Client: What is the target, and where does the binder sit?

Consultant: It is a DUF2703 domain-containing protein from a Chloroflexota bacterium, possibly just one domain. The site combines a helical patch with neighbouring strands and loops. Every structure and outcome here is a prediction, with no measured affinity behind it.

Client: The target sequence is: MPKIEFLYFADCPSHDRALALLRQALTEEGLNPAAVTIIEIKTEAEAEEYQFYGSPTIRVNGLDIAPLPPDISEPGLSCRGYQKADGRISPLPPLELMVQALRKANAVQ

The starting nanobody, also numbered sequentially, is: EVQLVESGGGLVQAGGSLRLSCAASGFAVEDNDMTWYRQAPGKEREWVAAIDDDGVTIYADSVKGRFTISRDNSKNTVYLQMNSLKPEDTAVYYCNVMILGPGGLFASYWGQGTQVTVSS

Predicted structure:
């Protein structure tokens, strides 16, 4: 069972759907959907402490499921975008990205 | 200027139906993730249904099979058809859009909400 962390900022509403998708991805991969460490980031100081580059952030074994764009250089309380396969930007991590990260962690384990 | 105006709420008997509308301006509903949320008194706001820029729909488990999100791009409006309503569906319903802004970050916009009350 890989270590799954879900970090979010409450003012970015996409986090509810993102958590639901993460739990769906866990279930599809035969993992426990309740085994997610959920961390609310409330302050800029906490964003710096947790190296939180926007909501939501999902880490599998400490690694972010998506690399940050080169122009994002500071942690902060922001609503993060994720690139889709067709190049459009979504406020949610795609389900495919979550599944790929979980499979990669399982292949190493 | 981004605006969202919800309408169609009201009082309905359990088992009844309502259709909510979210009239949007300042952006195209077909190009953005559109989400319905609800908030009952004393509870956290919760997501209900969403339709993304591919037209793909997703529903919270509590409403699957009873609620349908749709859109009419020519009217720039998103709908929530609510069937088989239960007293626990009583809430203020909000429309939300997240729009990509400068620096690859999203800004969130909310409507004023529309009250749905389901009596037993």
């Amino acid at each position: 069972m890989p270590k799954i962390e879900f970090l979010y900022f409450a003012d970015c509403p996409s986090h509810d759907r993102a958590l639901a998708l993460l739990r769906q991805a866990l279930t599809e991969e035969g993992l426990n959907p309740a085994a997610v460490t959920i961390i609310e980031i409330k302050t800029e100081a906490e964003a710096e402490e947790y190296q939180f580059y926007g909501s939501p952030t999902i880490r599998v074994n400490g690694l972010d499921i998506a690399p940050l764009p080169p122009d994002i250089s500071e942690p902060g309380l922001s609503c993060r975008g994720y690139q889709k396969a067709d190049g459009r930007i979504s406020p949610l991590p795609p389900l495919e990205l979550m599944v790929q990260a979980l499979r990669k962690a399982n292949a190493v384990q | 200027e981004v605006q969202l105006v919800e309408s169609g709420g009201g009082l309905v008997q359990a088992g009844g139906s309502l259709r909510l509308s979210c009239a949007a301006s300042g952006f195209a509903v077909e190009d953005n993730d559109m989400t319905w949320y609800r908030q009952a008194p004393g509870k956290e706001r919760e997501w209900v249904a969403a339709i993304d820029d591919d037209g793909v729909t997703i529903y919270a488990d509590s409403v699957k099979g009873r609620f349908t999100i749709s859109r009419d791009n020519s009217k720039n409006t998103v709908y929530l058809q609510m069937n088989s309503l239960k007293p626990e569906d009583t809430a203020v319903y909000y429309c939300n859009v997240m729009i990509l802004g400068p620096g690859g970050l999203f800004a969130s916009y909310w409507g004023q909400g529309t009250q749905v009350t389901v009596s037993s």

How does F106V, in CDR3, rank against this baseline?

Consultant: Far below it in predicted binding. The binder's F106 rests against target G81, I89, S90 and P91. Valine keeps the backbone hydrogen bond to target C79 but packs only on C79 and R80, apparently too short to cover the ring's patch.

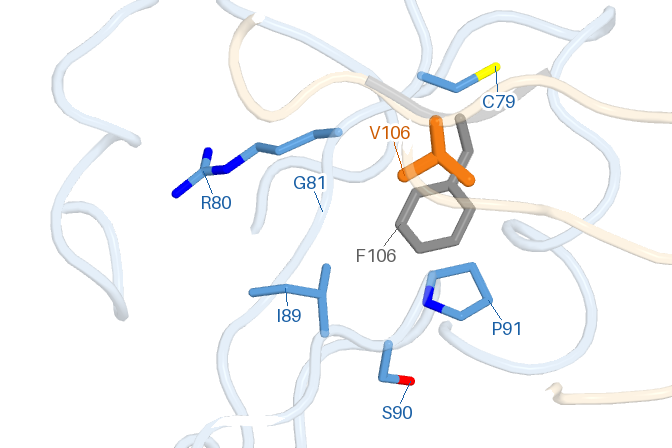
F106V beside target C79, G81, I89 and P91, with the old side chain gray, the new one orange and target residues blue. Only one of the repeated predictions is pictured each time, with dashes for its possible hydrogen bonds; only those that persist from model to model count as bonds in the text.

Client: Does I58T+N96R gain or lose affinity?

Consultant: It loses a great deal of predicted affinity. Originally, CDR2's I58 contacts target L21, while CDR3's N96 grazes target P13. The variant cannot be placed reliably, so its contacts are unknown and neither substitution can be singled out.

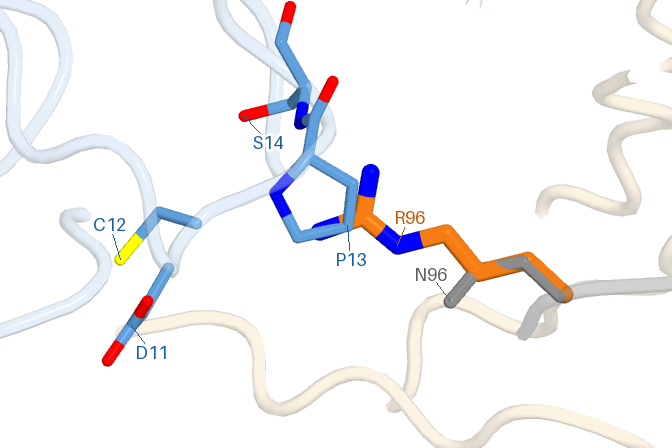
N96R overlaid on the earlier design's pose, near target D11, C12, P13 and S14.

Client: Does D33Y, in CDR1, improve or worsen binding?

Consultant: It worsens predicted binding. Tyrosine still touches target P91 but gives up aspartate's salt bridge to target R17, and binder A50 loses R17 too. That arginine probably needs a negatively charged partner.

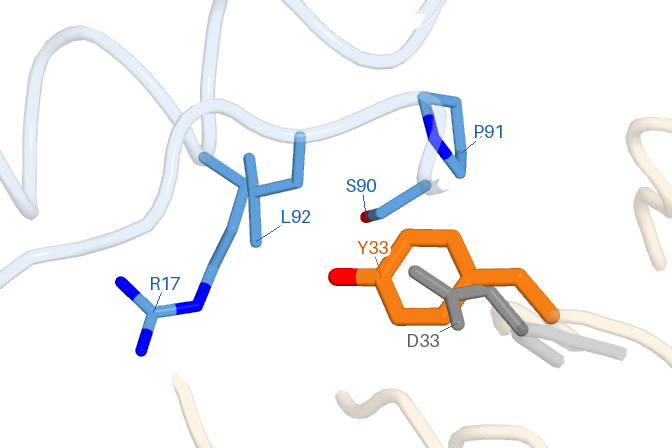
D33Y beside target R17, S90, P91 and L92.

Client: Does G104H+S108A improve on the baseline?

Consultant: Yes, predicted binding improves, and this becomes the baseline. In CDR3, G104 only brushes target G81; histidine forms a backbone hydrogen bond with it and packs against target P70 and I89. Position 108 touches target P13 either way. The added contacts suggest histidine matters, though this step does not isolate it.

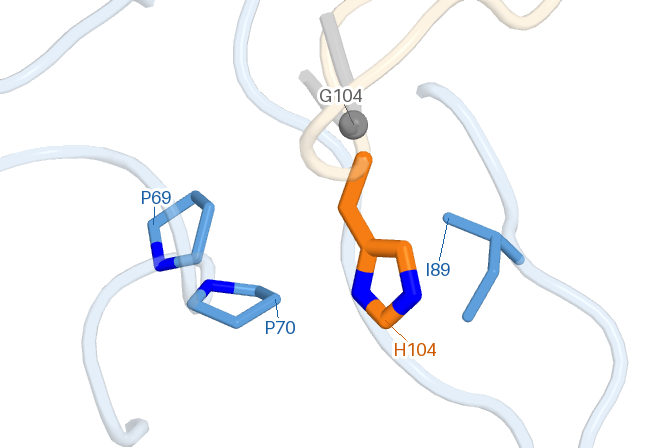
G104H beside target P69, P70 and I89.

Client: Is T35Y+G103N worth synthesizing for tighter binding?

Consultant: No, it is expected to bind worse. CDR1's position 35 shifts from grazing target R17 to grazing S14 and P91, while CDR3's 103 stays marginal. Binder Y37 gains a hydrogen bond to target D16, but binder D33 and W47 lose their hold on R17, which may outweigh it.

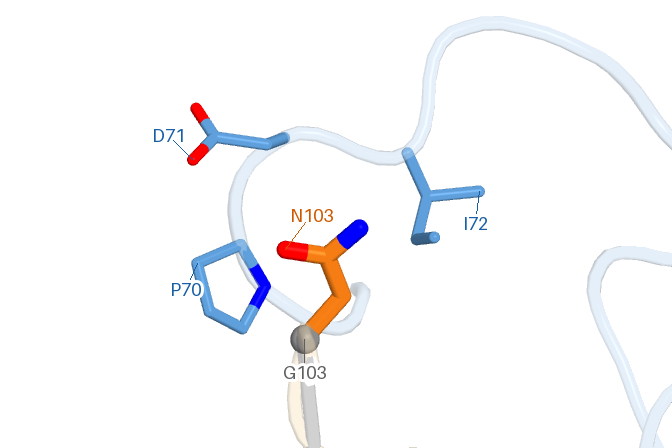
G103N beside target P70, D71 and I72.

Client: Should M98V+G103Q be avoided?

Consultant: Yes, predicted binding drops sharply. In CDR3, valine keeps methionine's contacts with target P13 and P91 but misses C79. Glutamine adds a hydrogen bond to target D71's backbone, yet binder H104 loses target P70. Lost packing plausibly dominates, with either substitution potentially responsible.

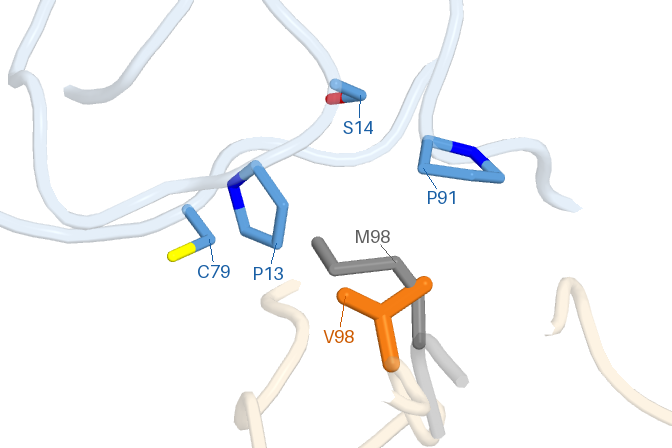
M98V beside target P13, S14, C79 and P91.

Client: Where does D33S+L105F rank?

Consultant: Below the baseline in predicted binding. At CDR3's position 105, phenylalanine adds target P69 and R80 to leucine's I72 and S78. Serine, however, only skims target R17 and P91. As with D33Y, the missing salt bridge is a likely cost.

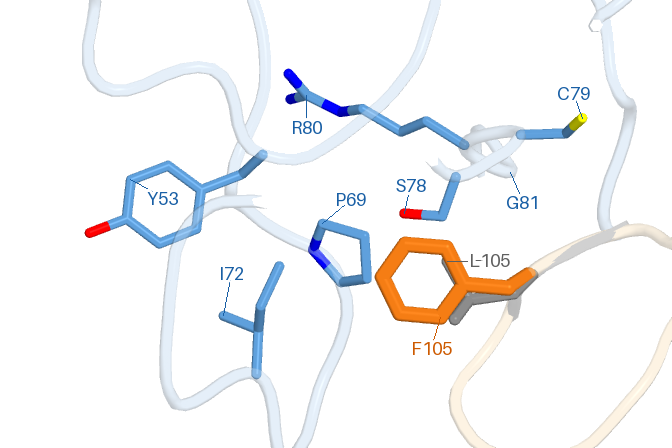
L105F beside target P69, I72, S78 and R80.

Client: Does D53M+H104W gain or lose affinity?

Consultant: It gains predicted affinity and becomes the baseline. Tryptophan keeps histidine's contacts and adds target P69 and Q83, a surface that plausibly suits a broad ring. In CDR2, methionine trades salt bridges with target K84 and R88 for packing against both, with a backbone hydrogen bond to R88. Binder D54 still offers them a negative charge. The credit belongs to the pair.

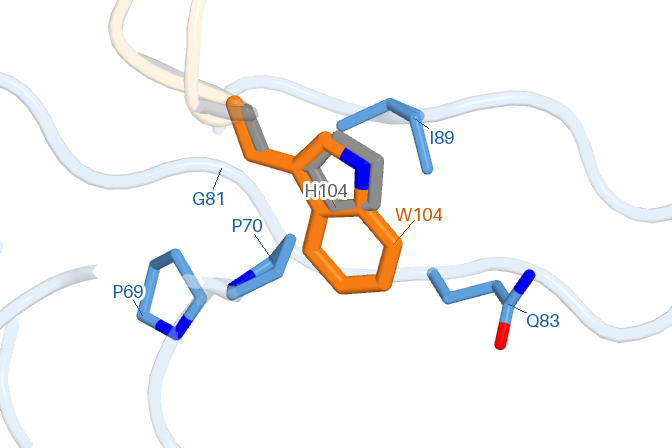
H104W beside target P69, P70, G81, Q83 and I89.

Client: Does I58M improve or worsen binding?

Consultant: It improves predicted binding, so it joins the baseline. Both side chains lie against target R17 and L21. Elsewhere, binder M53 gains target S90, and binder M98 gains target S14. An unbranched chain may let the interface settle better, but the local contacts do not explain the gain.

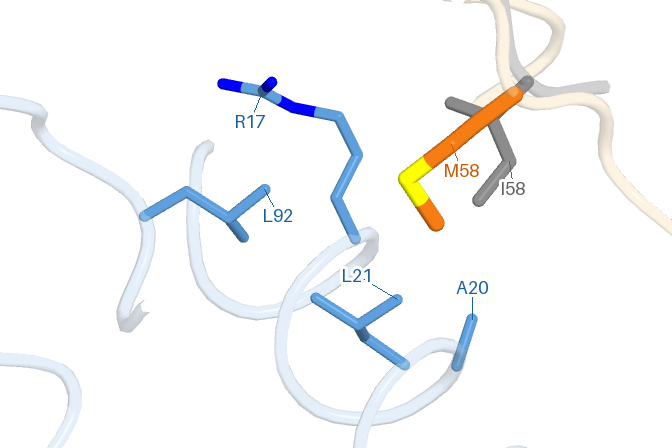
I58M beside target R17, A20, L21 and L92.

Client: Is binding improved with F106M+A108L?

Consultant: No, predicted binding declines. Methionine keeps target C79, G81 and P91 but loses I89 and S90, while leucine touches target P13 just as alanine does. Binder D33 gains a hydrogen bond to S90, but binder W47, M53 and M98 each shed packing. Losing the ring may be the cause.

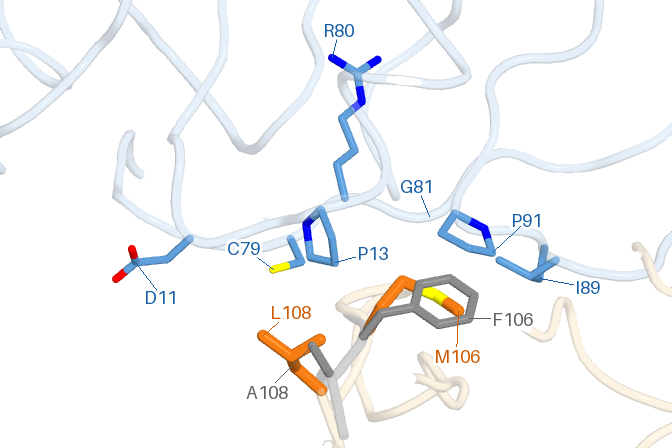
F106M+A108L beside target P13, C79, G81, I89 and P91.

Client: Is D33Y+L100M worth making?

Consultant: No, it is expected to bind far worse. CDR3's position 100 contacts target I89 either way. Tyrosine again removes the salt bridge to target R17, and binder A50 and W47 lose target R17 and A20 respectively. D33Y is unfavorable alone, but L100M may contribute.

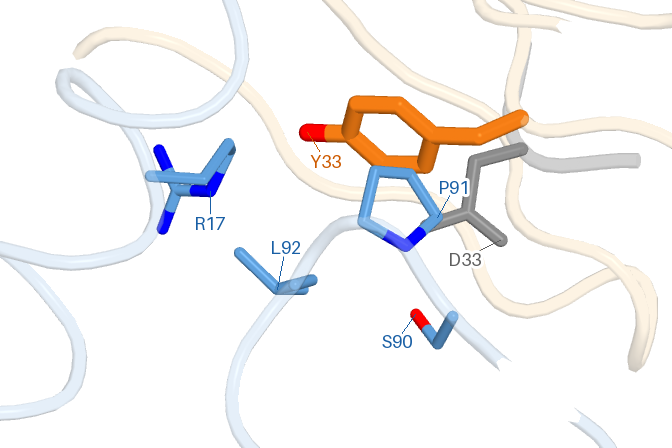
D33Y beside target R17, S90, P91 and L92.

Client: Should F106V be avoided on the present baseline?

Consultant: Yes, predicted binding drops. Valine holds only target C79, giving up G81, I89, S90 and P91, and binder M53 loses target K84. The accumulated substitutions apparently cannot replace the ring's packing.

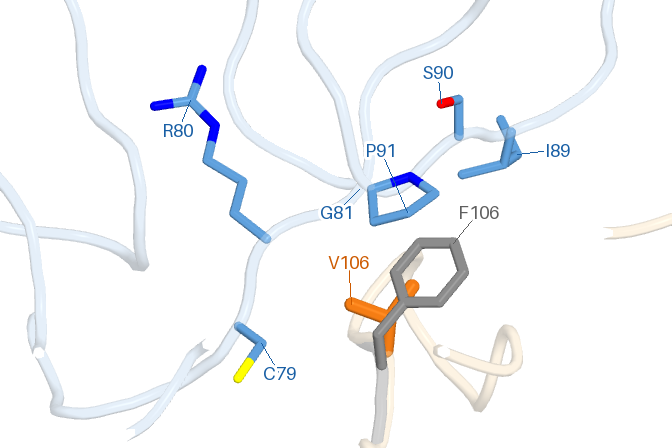
F106V beside target C79, G81, I89, S90 and P91.

Client: How does D33E+L105A rank?

Consultant: About level in predicted binding, so the baseline stays. Glutamate preserves the salt bridge to target R17 and adds a hydrogen bond to target S90. Alanine gives up target I72 and S78, merely brushing C79. Either both substitutions are tolerated or their effects cancel.

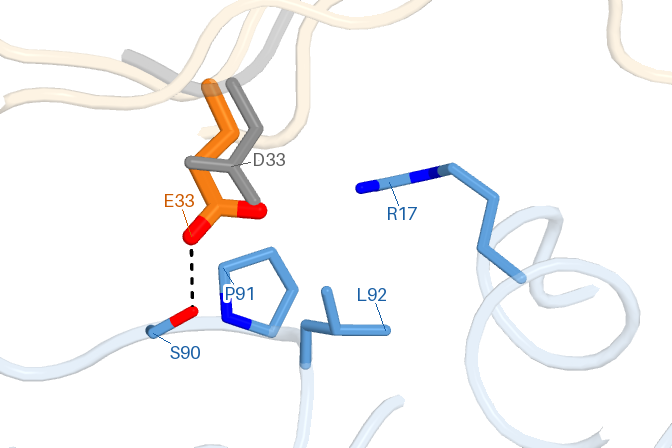
D33E beside target R17, S90, P91 and L92.

Client: Does M58L gain or lose affinity?

Consultant: Neither; predicted affinity is roughly conserved, and methionine stays. Leucine covers the same target R17 and L21, and new contacts from binder Y37 and N96 bring no clear benefit. Unlike isoleucine, neither leucine nor methionine branches next to the backbone, which may suit this spot.

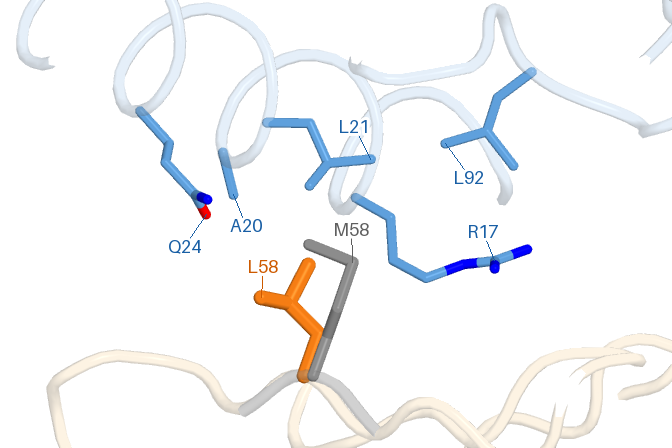
M58L beside target R17, A20, L21 and Q24.

Client: Does W104Y+F106W improve or worsen binding?

Consultant: It greatly worsens predicted binding. Tyrosine makes no lasting target contact, forfeiting all of W104's. Tryptophan at 106 covers phenylalanine's patch and more, but the backbone hydrogen bonds to target C79 and G81 both vanish. Its bulk may displace the loop, though the two effects cannot be separated.

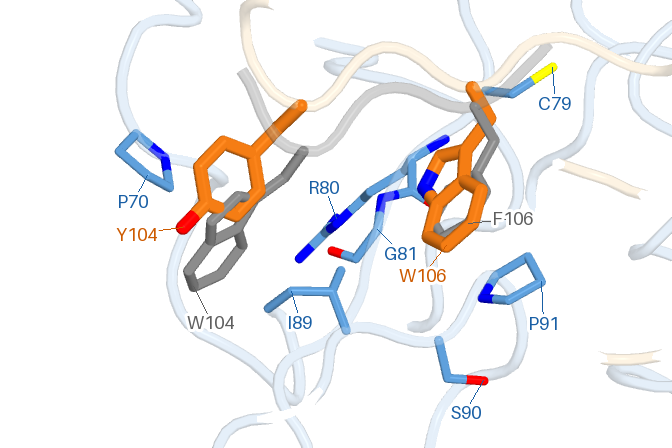
W104Y+F106W beside target P70, C79, G81, I89 and P91.

Client: Does D54L+W104F improve on the baseline?

Consultant: No, predicted binding declines. In CDR2, leucine escapes possible repulsion from target D86 but loses the salt bridges to K84 and R88, making no stable contact. Phenylalanine retains target P69, I89 and the G81 hydrogen bond, but loses P70 and Q83. Either loss could matter.

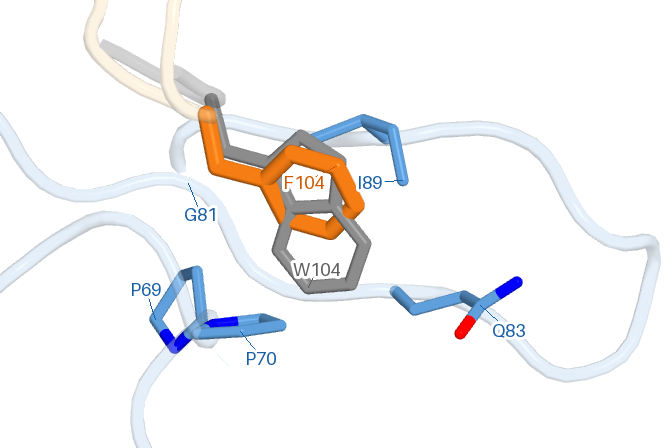
W104F beside target P69, P70, G81, Q83 and I89.

Client: Which design is best overall?

Consultant: The one carrying D53M+I58M+G104W+S108A. It is predicted to bind far better than the start, with a confidently modelled interface.

Its sequence is: EVQLVESGGGLVQAGGSLRLSCAASGFAVEDNDMTWYRQAPGKEREWVAAIDMDGVTMYADSVKGRFTISRDNSKNTVYLQMNSLKPEDTAVYYCNVMILGPGWLFAAYWGQGTQVTVSS

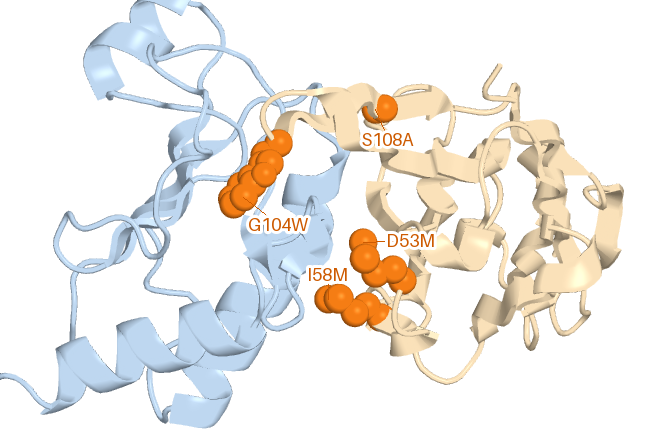
The final complex, with the target pale blue, the binder pale orange and side chains that differ from the start as orange spheres.

Client: What does this target want from a binder?

Consultant: The predictions favor broad CDR3 packing flanked by acidic residues. Binder F106 covers target G81 and I89 through P91, while binder W104 spans target P69, P70, Q83 and I89. Their backbones hydrogen-bond to C79 and G81 respectively.

They also favor an acid at binder 33 facing target R17, and methionine or leucine at binder 58 against target L21. Binder D54 and M53 meet target K84 and R88 with charge and packing, while binder M98 and framework Y37 and W110 surround target P13, though none of these is assessed alone.

The clearest things to avoid are valine at binder 106 and losing the charge at 33. Other replacements at 106, shortening M98, removing D54's charge and shrinking W104 also look unfavorable, but that evidence comes only from paired substitutions.